An antibody Fv against a UrcA family protein

The target, a UrcA family protein from an Alphaproteobacteria bacterium: MSRQLTLQATLILFLSAGPSAACDPEEMINELRAQCRDAITSAVTLIEPLKPALAAPDRNTVESKIKEATELCNSDKYSDGYTVTAKLARFIGHLEARSGIAPQL

The starting antibody, heavy and light variable domains: VH: EVQLVESGGGLIQPGGSLRLSCAASGLTVSFYDMSWVRQAPGKGLEWVSVLGSDGSTHYAGSVKGRFTISRDNSKNTLYLQMNSLRAEDTAVYYCARMRWLLGMDVWGQGTTVTVSS VL: DIQMTQSPSSLSASVGDRVTITCRASQSNELFLNWYQQKPGKAPKLLIYAASNLQSGVPSRFSGSGSGTDFTLTISSLQPEDFATYYCQQSDWERISTFGPGTKVDIK

The two are predicted to dock like this:
């Protein structure tokens, strides 16, 4: 199978759902973008207990990484978006440890 | 359960002052960005003010210099001090929890402020 | 200041109809674009956050889409409880917010 056909087949297999779902490529791309953004918002919830004591350099780093991941999701670079989001979550874990706050699991 | 309850509304003359309270339960006010949003009779929603969890404050242009947002962490309560009230400040005032990137997911039921002679 | 418009300002529809409401923002920021439902005498209720994410407890017939400055709220099959006014709202990194003027959805 060509690389392009493998990607489309994989996308259809992972996104096929419910009895009314026909695999519309536009709907699948919108869903992939939404999932990419949802990963970002999930990581952002981890920062909320830290916000009262978060120093400006760390806050700026968090905001910069959120913006970077968002632009990647919106540009259909989902793997890169997830990678930046994972690095953001790890950085938040570092901030939790430094601040003596128990990790959120 | 998470709940926000506004109080302190009433009838006031132009130029008067009023302090609104928003008592929170099931959430810690200082952990979240907290907002006031108002709605004049028959009109849409208008954002009024936000108090960030970091202590930062911002105001809509229409209320800047007249309104002050604050909180008392020991009472878990958000406040809106409204001075130099005008007829156009007549509205239902809501407090809301604003979660960063997650919208205003918790709202009170509102308190009514009427500014008229 | 962010400026928001909504279209249409009102519409009449029947139960079962597909309803589409649009919102235009003066600045592009999909992460901070939210949709709310409000019924008369009630507080607003969050439906959609970050342009396309469904809030917990909101029925799946509601969806959000869009990018840049143009955003859409869609109700795939209108139900009797969906007759309400719908607001888009955008905030920014400093937590300043702006609401759209609202779209009233009435029964036909």
């Amino acid at each position: 199978m060509s690389r392009q056909l493998t990607l489309q087949a994989t996308l259809i297999l992972f996104l096929s759902a419910g009895p009314s779902a026909a695999c519309d490529p536009e709907e699948m791309i919108n869903e992939l973008r939404a999932q990419c953004r949802d990963a970002i918002t999930s990581a952002v919830t981890l920062i909320e207990p830290l916000k009262p004591a978060l120093a400006a350099p760390d806050r700026n780093t968090v905001e910069s990484k959120i913006k970077e991941a968002t632009e990647l999701c919106n540009s259909d670079k989902y793997s890169d978006g997830y990678t930046v989001t994972a690095k953001l979550a790890r950085f938040i874990g570092h901030l939790e440890a430094r601040s003596g706050i128990a990790p959120q699991l | 359960e998470v709940q926000l309850v506004e109080s302190g509304g009433g009838l006031i003359q132009p130029g008067g002052s009023l302090r609104l309270s928003c008592a929170a339960s099931g959430l810690t006010v200082s952990f979240y960005d907290m907002s006031w949003v108002r709605q004049a009779p028959g009109k849409g929603l208008e954002w009024v003010s936000v108090l960030g969890s970091d202590g930062s404050t911002h105001y809509a242009g229409s209320v800047k210099g007249r309104f002050t947002i604050s909180r008392d962490n020991s009472k878990n309560t958000l406040y809106l001090q409204m001075n130099s009230l005008r007829a156009e400040d007549t509205a239902v005032y809501y407090c809301a929890r604003m979660r960063w990137l997650l919208g205003m997911d918790v709202w009170g039921q509102g308190t009514t402020v009427t500014v008229s002679s | 200041d962010i400026q928001m418009t909504q279209s249409p300002s009102s519409l009449s529809a029947s139960v079962g109809d597909r309803v589409t409401i649009t919102c235009r923002a003066s600045q592009s920021n999909e992460l901070f674009l939210n949709w709310y439902q409000q019924k008369p005498g009630k507080a607003p209720k969050l439906l959609i956050y970050a342009a396309s994410n469904l809030q917990s407890g909101v029925p799946s017939r509601f969806s959000g889409s869009g990018s840049g400055t143009d955003f859409t709220l869609t109700i795939s099959s209108l139900q009797p409880e969906d007759f309400a006014t719908y607001y888009c709202q955008q905030s920014d990194w400093e937590r300043i917010s702006t609401f759209g003027p609202g779209t009233k959805v009435d029964i036909k």

Numbering runs sequentially along each chain. Antibody residues are marked heavy or light, and unmarked ones belong to the target. All structures and outcomes here are computed, not measured.

The site is largely helical, with a nonpolar patch of Val44, Ile47, Val62 and Ile66 bordered by charged residues. In the starting model, heavy Trp100 of CDR-H3 lies across this patch, with heavy Leu101 against Val44 and heavy Leu102 against Thr41. Heavy Arg99 forms a salt bridge with Glu48, heavy Asp33 does the same with Lys51, and heavy Phe31 rests on Pro52. Light Trp93 covers Glu63, Ile66 and Lys67, light Leu31 meets Thr70, and light Ser52 hydrogen bonds to Arg37. Each variant is built on the best design so far, the incumbent, and compared with it.

The first variant has asparagine in place of light Leu31 in CDR-L1 and proline in place of light Asn53 in CDR-L2. It ranks worse. The leucine lies against Thr70, while the original asparagine only grazes Arg37 and Asp38. The new complex cannot be placed reliably, so either lost nonpolar contact or a constrained backbone could be responsible.

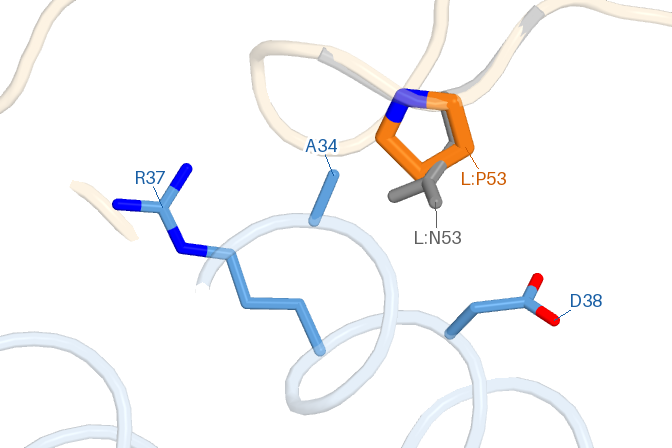
Proline in place of light Asn53, laid onto the earlier pose near Ala34, Arg37 and Asp38, with the old side chain gray, the new orange and the target blue. These views use one predicted model apiece and draw its polar contacts as dashes; the text goes by what most predictions agree on, which may be fewer bonds.

Aspartate in place of heavy Ser53 in CDR-H2, together with tyrosine in place of light Leu31, is predicted to be deleterious. The serine just reaches Lys51, a plausible partner for an acid, and the tyrosine brings a bigger ring to the leucine's spot by Thr70. With no dependable model, their effects cannot be separated.

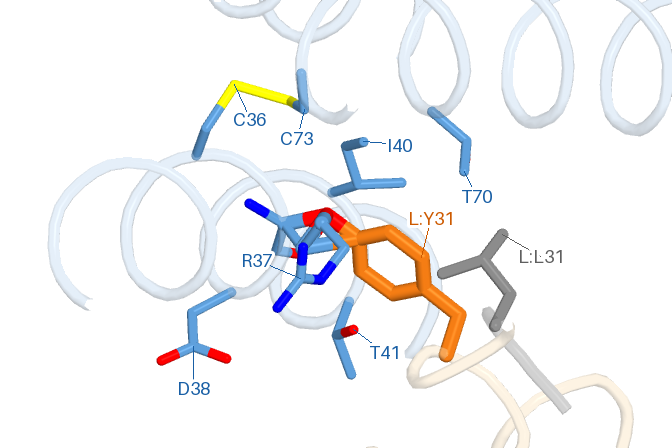
Tyrosine in place of light Leu31, with Arg37, Ile40, Thr41 and Thr70.

With histidine in place of heavy Leu101, predicted binding is essentially unchanged. The leucine's contact with Val44 may not be crucial, though the histidine's position is too uncertain to say what it does instead. The incumbent stays.

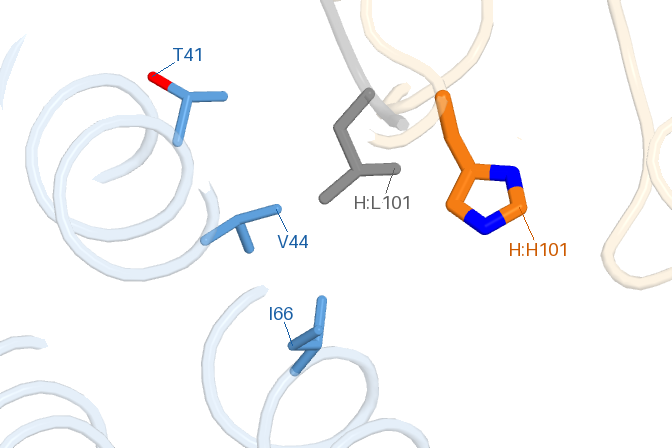
Histidine in place of heavy Leu101, laid onto the earlier pose beside Thr41, Val44 and Ile66.

Tryptophan in place of heavy Tyr32 in CDR-H1, combined with aspartate in place of heavy Ser53, is predicted to be beneficial. Where the tyrosine only brushes Glu48, the larger indole lies against both Glu48 and Lys51. The aspartate turns a marginal contact into salt bridges with Lys51 and Arg59. Elsewhere, light Ser67 gains a hydrogen bond to Arg33, and light Arg95 comes close to the like charge of Arg59. Both replacements make chemical sense, but neither can claim the gain alone, and both pass into the new incumbent.

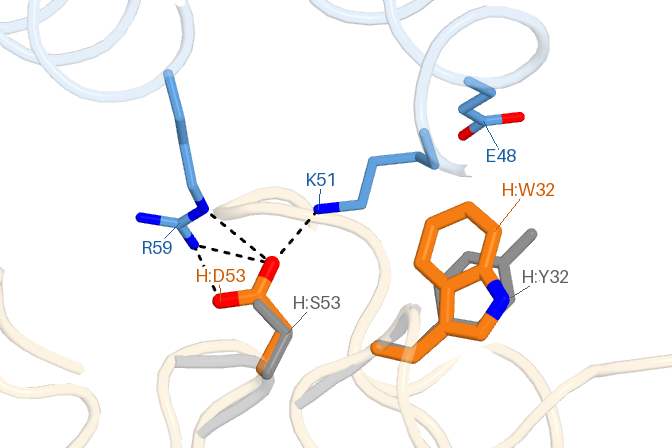
Aspartate in place of heavy Ser53 and tryptophan in place of heavy Tyr32, with Glu48, Lys51 and Arg59, the old binder laid onto the new pose.

Valine in place of light Leu31 is expected to hurt. No trustworthy pose emerges, but this replacement stands alone and keeps the side chain nonpolar. That suggests the leucine's length or shape matters in reaching the surface around Thr70.

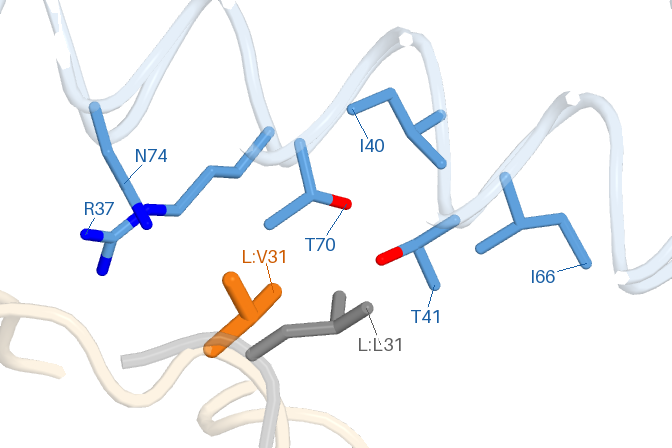
Valine in place of light Leu31, with Ile40, Thr41, Ile66 and Thr70.

The next variant puts glutamine in place of light Phe32 in CDR-L1 and asparagine in place of light Ser52 in CDR-L2, and predicted binding is improved. Neither residue at light position 32 touches the target consistently. The serine by now only skims Ala34, Arg37 and Asp38, whereas the longer asparagine hydrogen bonds to Arg37. Light Glu30 also gains a salt bridge with Arg37, light Ser28 a backbone hydrogen bond to Asn74, and heavy Asp53 closer contact with Arg59, while heavy Leu102 leaves Thr41. The benefit may come from this wider resettling, and both replacements are carried forward.

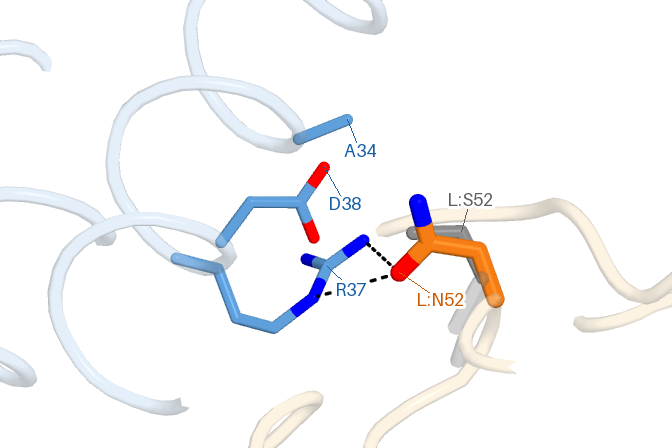
Asparagine in place of light Ser52, with Ala34, Arg37 and Asp38.

Serine in place of heavy Asp33 in CDR-H1, with tyrosine in place of light Leu31, ranks far worse. In the incumbent that aspartate no longer has a stable partner on the target, while the leucine sits against Ile40 and Thr70. The tyrosine may fit poorly there, but the complex is unresolved, and an indirect role for the aspartate remains possible.

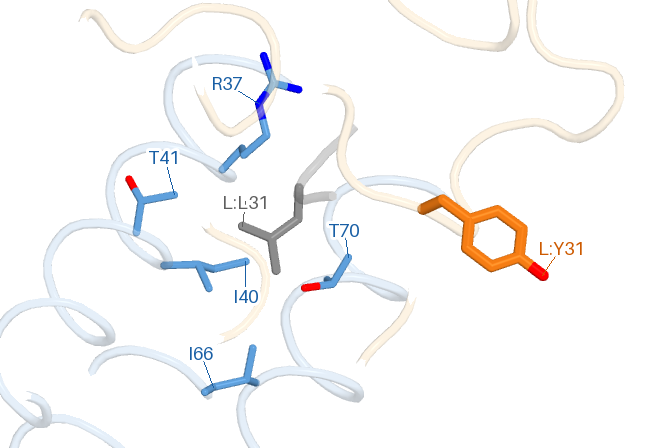
Tyrosine in place of light Leu31, laid onto the earlier pose near Ile40, Thr41 and Thr70.

Isoleucine in place of heavy Leu102 is predicted to be strongly deleterious. The leucine now rests on Val44, but its isomer makes only glancing contact with Thr45 and Glu48. Light Glu30 trades its Arg37 salt bridge for a hydrogen bond to Asn74, light Ser28 loses its own bond to Asn74, and heavy Asp53 sits less snugly on Arg59. Branching next to the backbone probably suits this spot badly, with effects that spread across both chains.

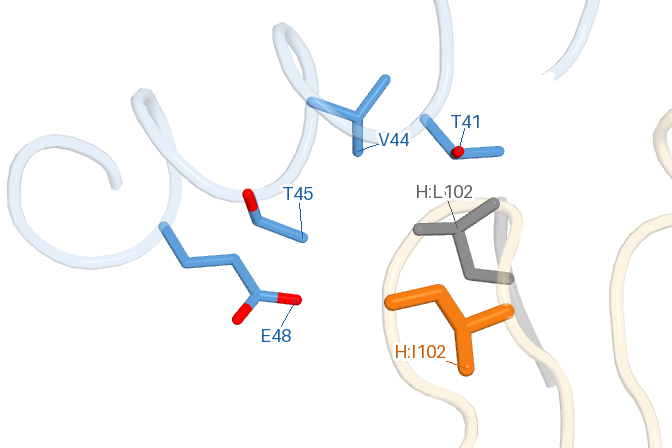
Isoleucine in place of heavy Leu102, with Thr41, Val44, Thr45 and Glu48.

With asparagine in place of heavy Asp53 and glutamine in place of light Leu31, predicted binding is greatly reduced. One removes the charge that pairs with Lys51 and Arg59, and the other brings a polar amide to the leucine's seat on Ile40 and Thr70. Either could be costly, and the model is too uncertain to choose.

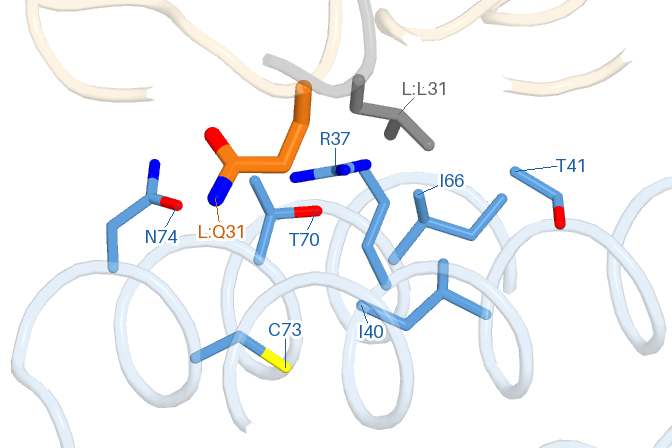
Glutamine in place of light Leu31, laid onto the earlier pose near Arg37, Ile40 and Thr70.

Tryptophan in place of heavy Asp53, alongside tyrosine in place of light Trp93 in CDR-L3, is expected to hurt badly. An indole cannot reproduce the aspartate's salt bridges, and tyrosine offers less surface than the tryptophan that spans Ile66, Lys67 and Thr70. These are inferences from the old contacts, since the variant has no settled arrangement.

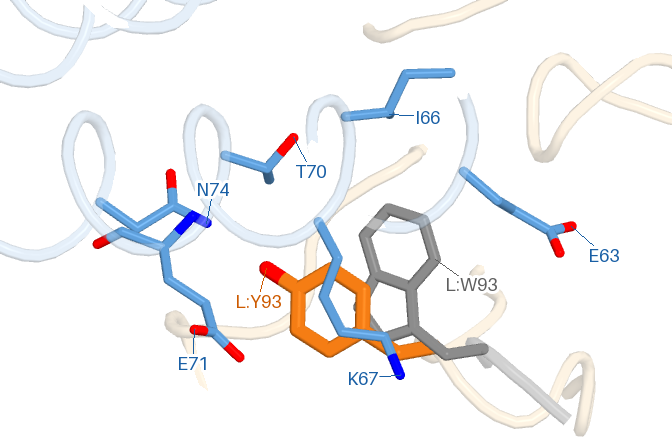
Tyrosine in place of light Trp93, with Glu63, Ile66, Lys67 and Thr70.

A variant with serine in place of heavy Leu101 and lysine in place of light Leu31 ranks much worse. The heavy leucine now contacts Ile66, and the light one Ile40 and Thr70. Although the new side chains cannot be located with confidence, a small hydroxyl and a positive charge both seem poor matches for those isoleucines.

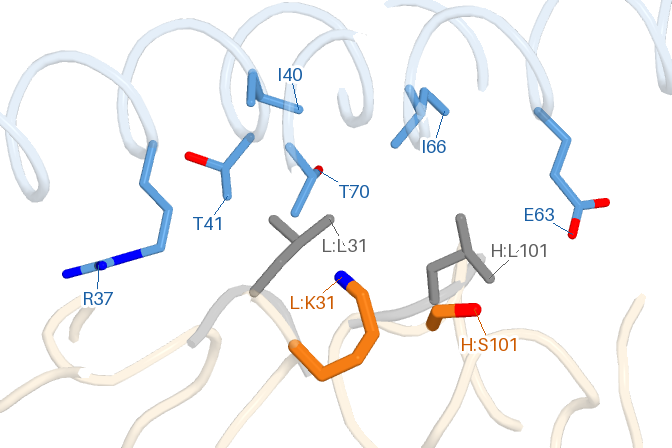
Lysine in place of light Leu31 and serine in place of heavy Leu101, laid onto the earlier pose near Ile40, Ile66 and Thr70.

Asparagine in place of heavy Asp53, with tyrosine in place of heavy Arg99 in CDR-H3, sharply reduces predicted binding. The pair removes the charges that engage Lys51 and Arg59 on one hand and Glu48 on the other. No reliable complex results, which fits a need for charge pairing without showing which loss matters more.

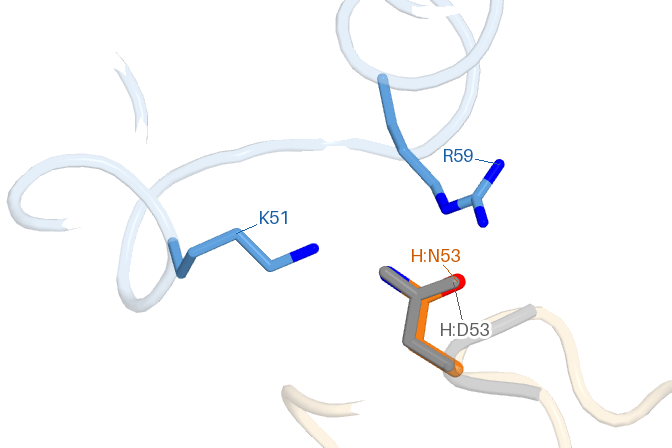
Asparagine in place of heavy Asp53, laid onto the earlier pose beside Lys51 and Arg59.

Aspartate in place of heavy Trp100 is predicted to be deleterious. The indole stretches over Ile47, Arg59, Val62, Glu63 and Ile66. The aspartate gives that up for a salt bridge with Lys51, and light Glu30 loses its pairing with Arg37. Apparently an added ion pair does not repay uncovering the nonpolar patch.

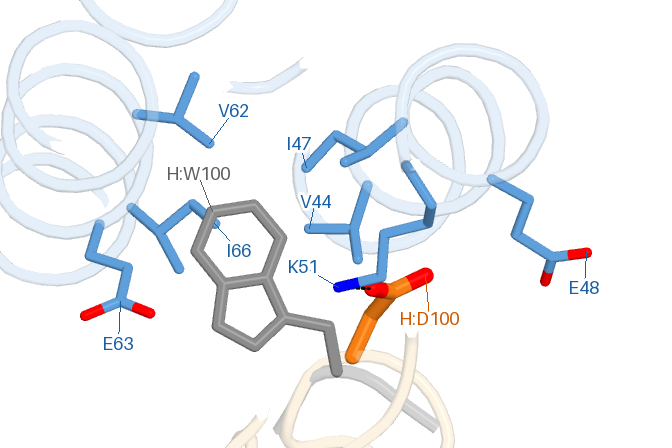
Aspartate in place of heavy Trp100, with Ile47, Lys51, Val62, Glu63 and Ile66.

Histidine in place of heavy Arg99 and lysine in place of light Asn53 together rank far worse. Histidine is shorter than arginine and mostly uncharged, so it is unlikely to sustain the salt bridge with Glu48. The asparagine is only at the fringe of Asp38 and Thr41, and the model is too doubtful to show whether lysine finds a partner there.

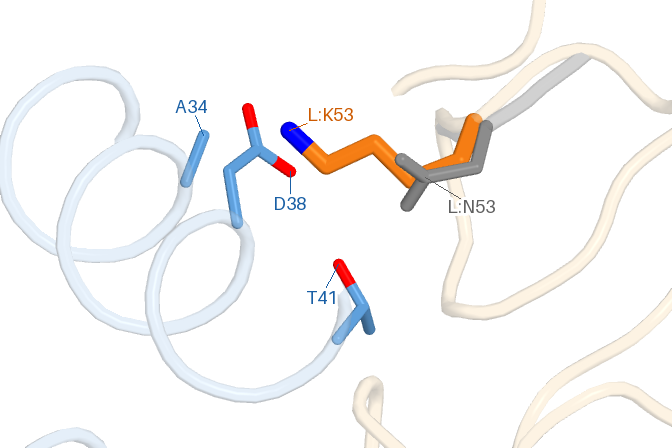
Lysine in place of light Asn53, laid onto the earlier pose near Ala34, Asp38 and Thr41.

Aspartate in place of heavy Phe31 in CDR-H1 is expected to help. It keeps the backbone hydrogen bond to Lys51 and the contact with Pro52, and exchanges the ring's contact with Lys51 for a salt bridge with Arg59. Heavy Trp32 now reaches Pro52, and heavy Asp53 leans toward Lys51 and away from Arg59, ending up near the like charge of Glu63. Light Glu30 and the backbone of light Ala50 lose their polar links to Arg37. Since the replacement stands alone, the basic edge of the site seems to favor another acid even at that price. This variant becomes the incumbent.

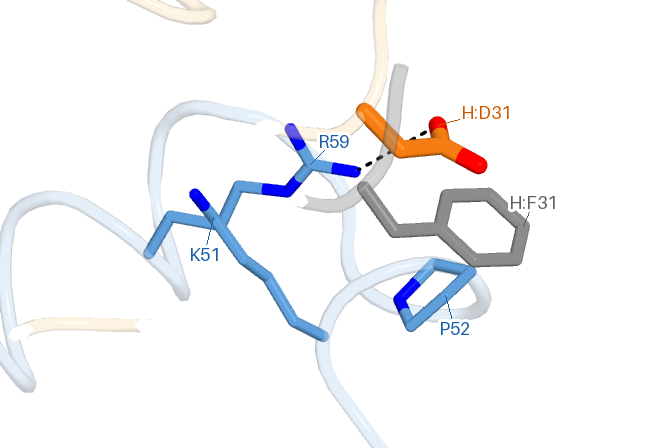
Aspartate in place of heavy Phe31, with Lys51, Pro52 and Arg59.

Lysine in place of heavy Leu101, with tyrosine in place of light Trp93, is predicted to be highly deleterious. Both original residues touch Ile66, and the tryptophan extends to Lys67 and Thr70. Thinner nonpolar cover of Ile66 is a reasonable guess, but there is no credible pose to check it against.

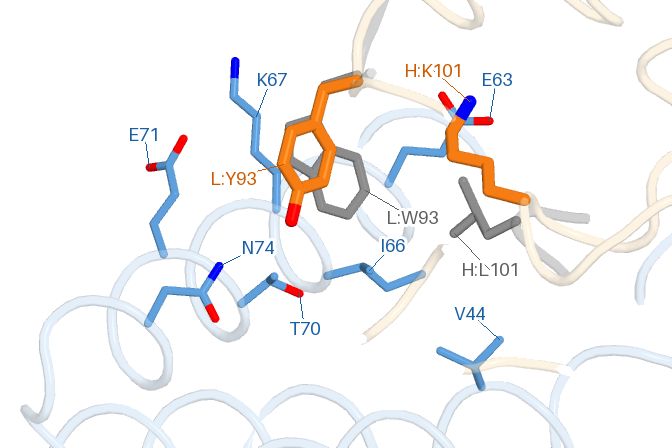
Tyrosine in place of light Trp93 and lysine in place of heavy Leu101, with Val44, Ile66, Lys67 and Thr70.

With tyrosine in place of heavy Leu101 and aspartate in place of light Ala51 in CDR-L2, predicted binding is much reduced. The tyrosine keeps the leucine's contact with Ile66. The aspartate, where alanine hardly reaches Arg37, forms a salt bridge with it but also approaches the negative Asp38. Meanwhile heavy Asp31 loses its bridge to Arg59, heavy Asp53 loosens on Lys51, and heavy Trp100 leaves Glu48. Repulsion, extra bulk or both may be shifting the heavy chain.

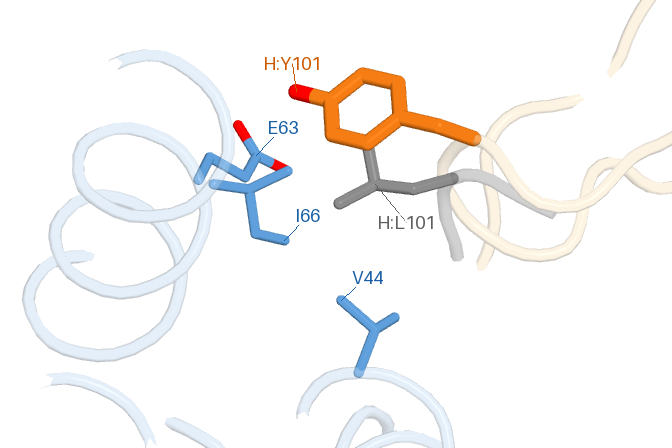
Tyrosine in place of heavy Leu101, with Val44, Glu63 and Ile66.

Histidine in place of heavy Leu101, paired with glutamate in place of light Gln55 in CDR-L2, is predicted to be neutral. The histidine exchanges the leucine's contact with Ile66 for Glu63, to which it hydrogen bonds, while light position 55 has no lasting target contact either way. Heavy Leu102 gains Thr45 and heavy Asp53 moves clear of Glu63, but heavy Trp100 loses contact with Glu63 and light Arg95 loses its salt bridge to it. The changes seem to cancel, and the incumbent stays.

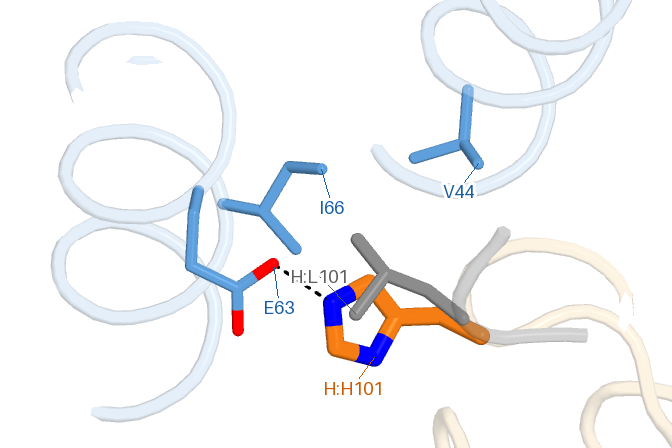
Histidine in place of heavy Leu101, with Val44, Glu63 and Ile66.

The best design therefore carries heavy Asp31, Trp32 and Asp53 with light Gln32 and Asn52. It ranks far better than the start, although its predicted interface is only moderately confident.

Its sequences are: VH: EVQLVESGGGLIQPGGSLRLSCAASGLTVSDWDMSWVRQAPGKGLEWVSVLGDDGSTHYAGSVKGRFTISRDNSKNTLYLQMNSLRAEDTAVYYCARMRWLLGMDVWGQGTTVTVSS VL: DIQMTQSPSSLSASVGDRVTITCRASQSNELQLNWYQQKPGKAPKLLIYAANNLQSGVPSRFSGSGSGTDFTLTISSLQPEDFATYYCQQSDWERISTFGPGTKVDIK

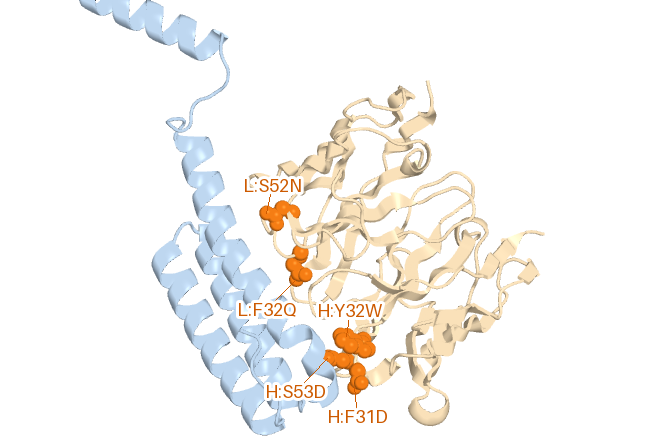
The final complex, target pale blue and binder pale orange, with side chains that differ from the start as orange spheres.

The predictions favor a binder that covers this target's nonpolar patch and matches the charges around it. At the basic edge formed by Lys51 and Arg59, they favor acids at heavy 31 and 53, with a broad aromatic at heavy 32 over Glu48, Lys51 and Pro52, though only heavy 31 is tested alone. In the middle they favor tryptophan at heavy 100 over Ile47 and Val62, leucine at heavy 102 on Val44, and leucine at light 31, which ends up against Ile40 and Thr41. Heavy 101 tolerates leucine or histidine. Heavy Arg99 opposite Glu48 and light Trp93 over Ile66, Lys67 and Thr70 look worth keeping, on the weaker evidence of paired replacements.

The models argue against assuming that similar aliphatic residues are interchangeable, since valine at light 31 and isoleucine at heavy 102 each rank worse. They also discourage chasing a salt bridge at the expense of the central tryptophan and, less certainly, adding an acid where Arg37 has Asp38 beside it.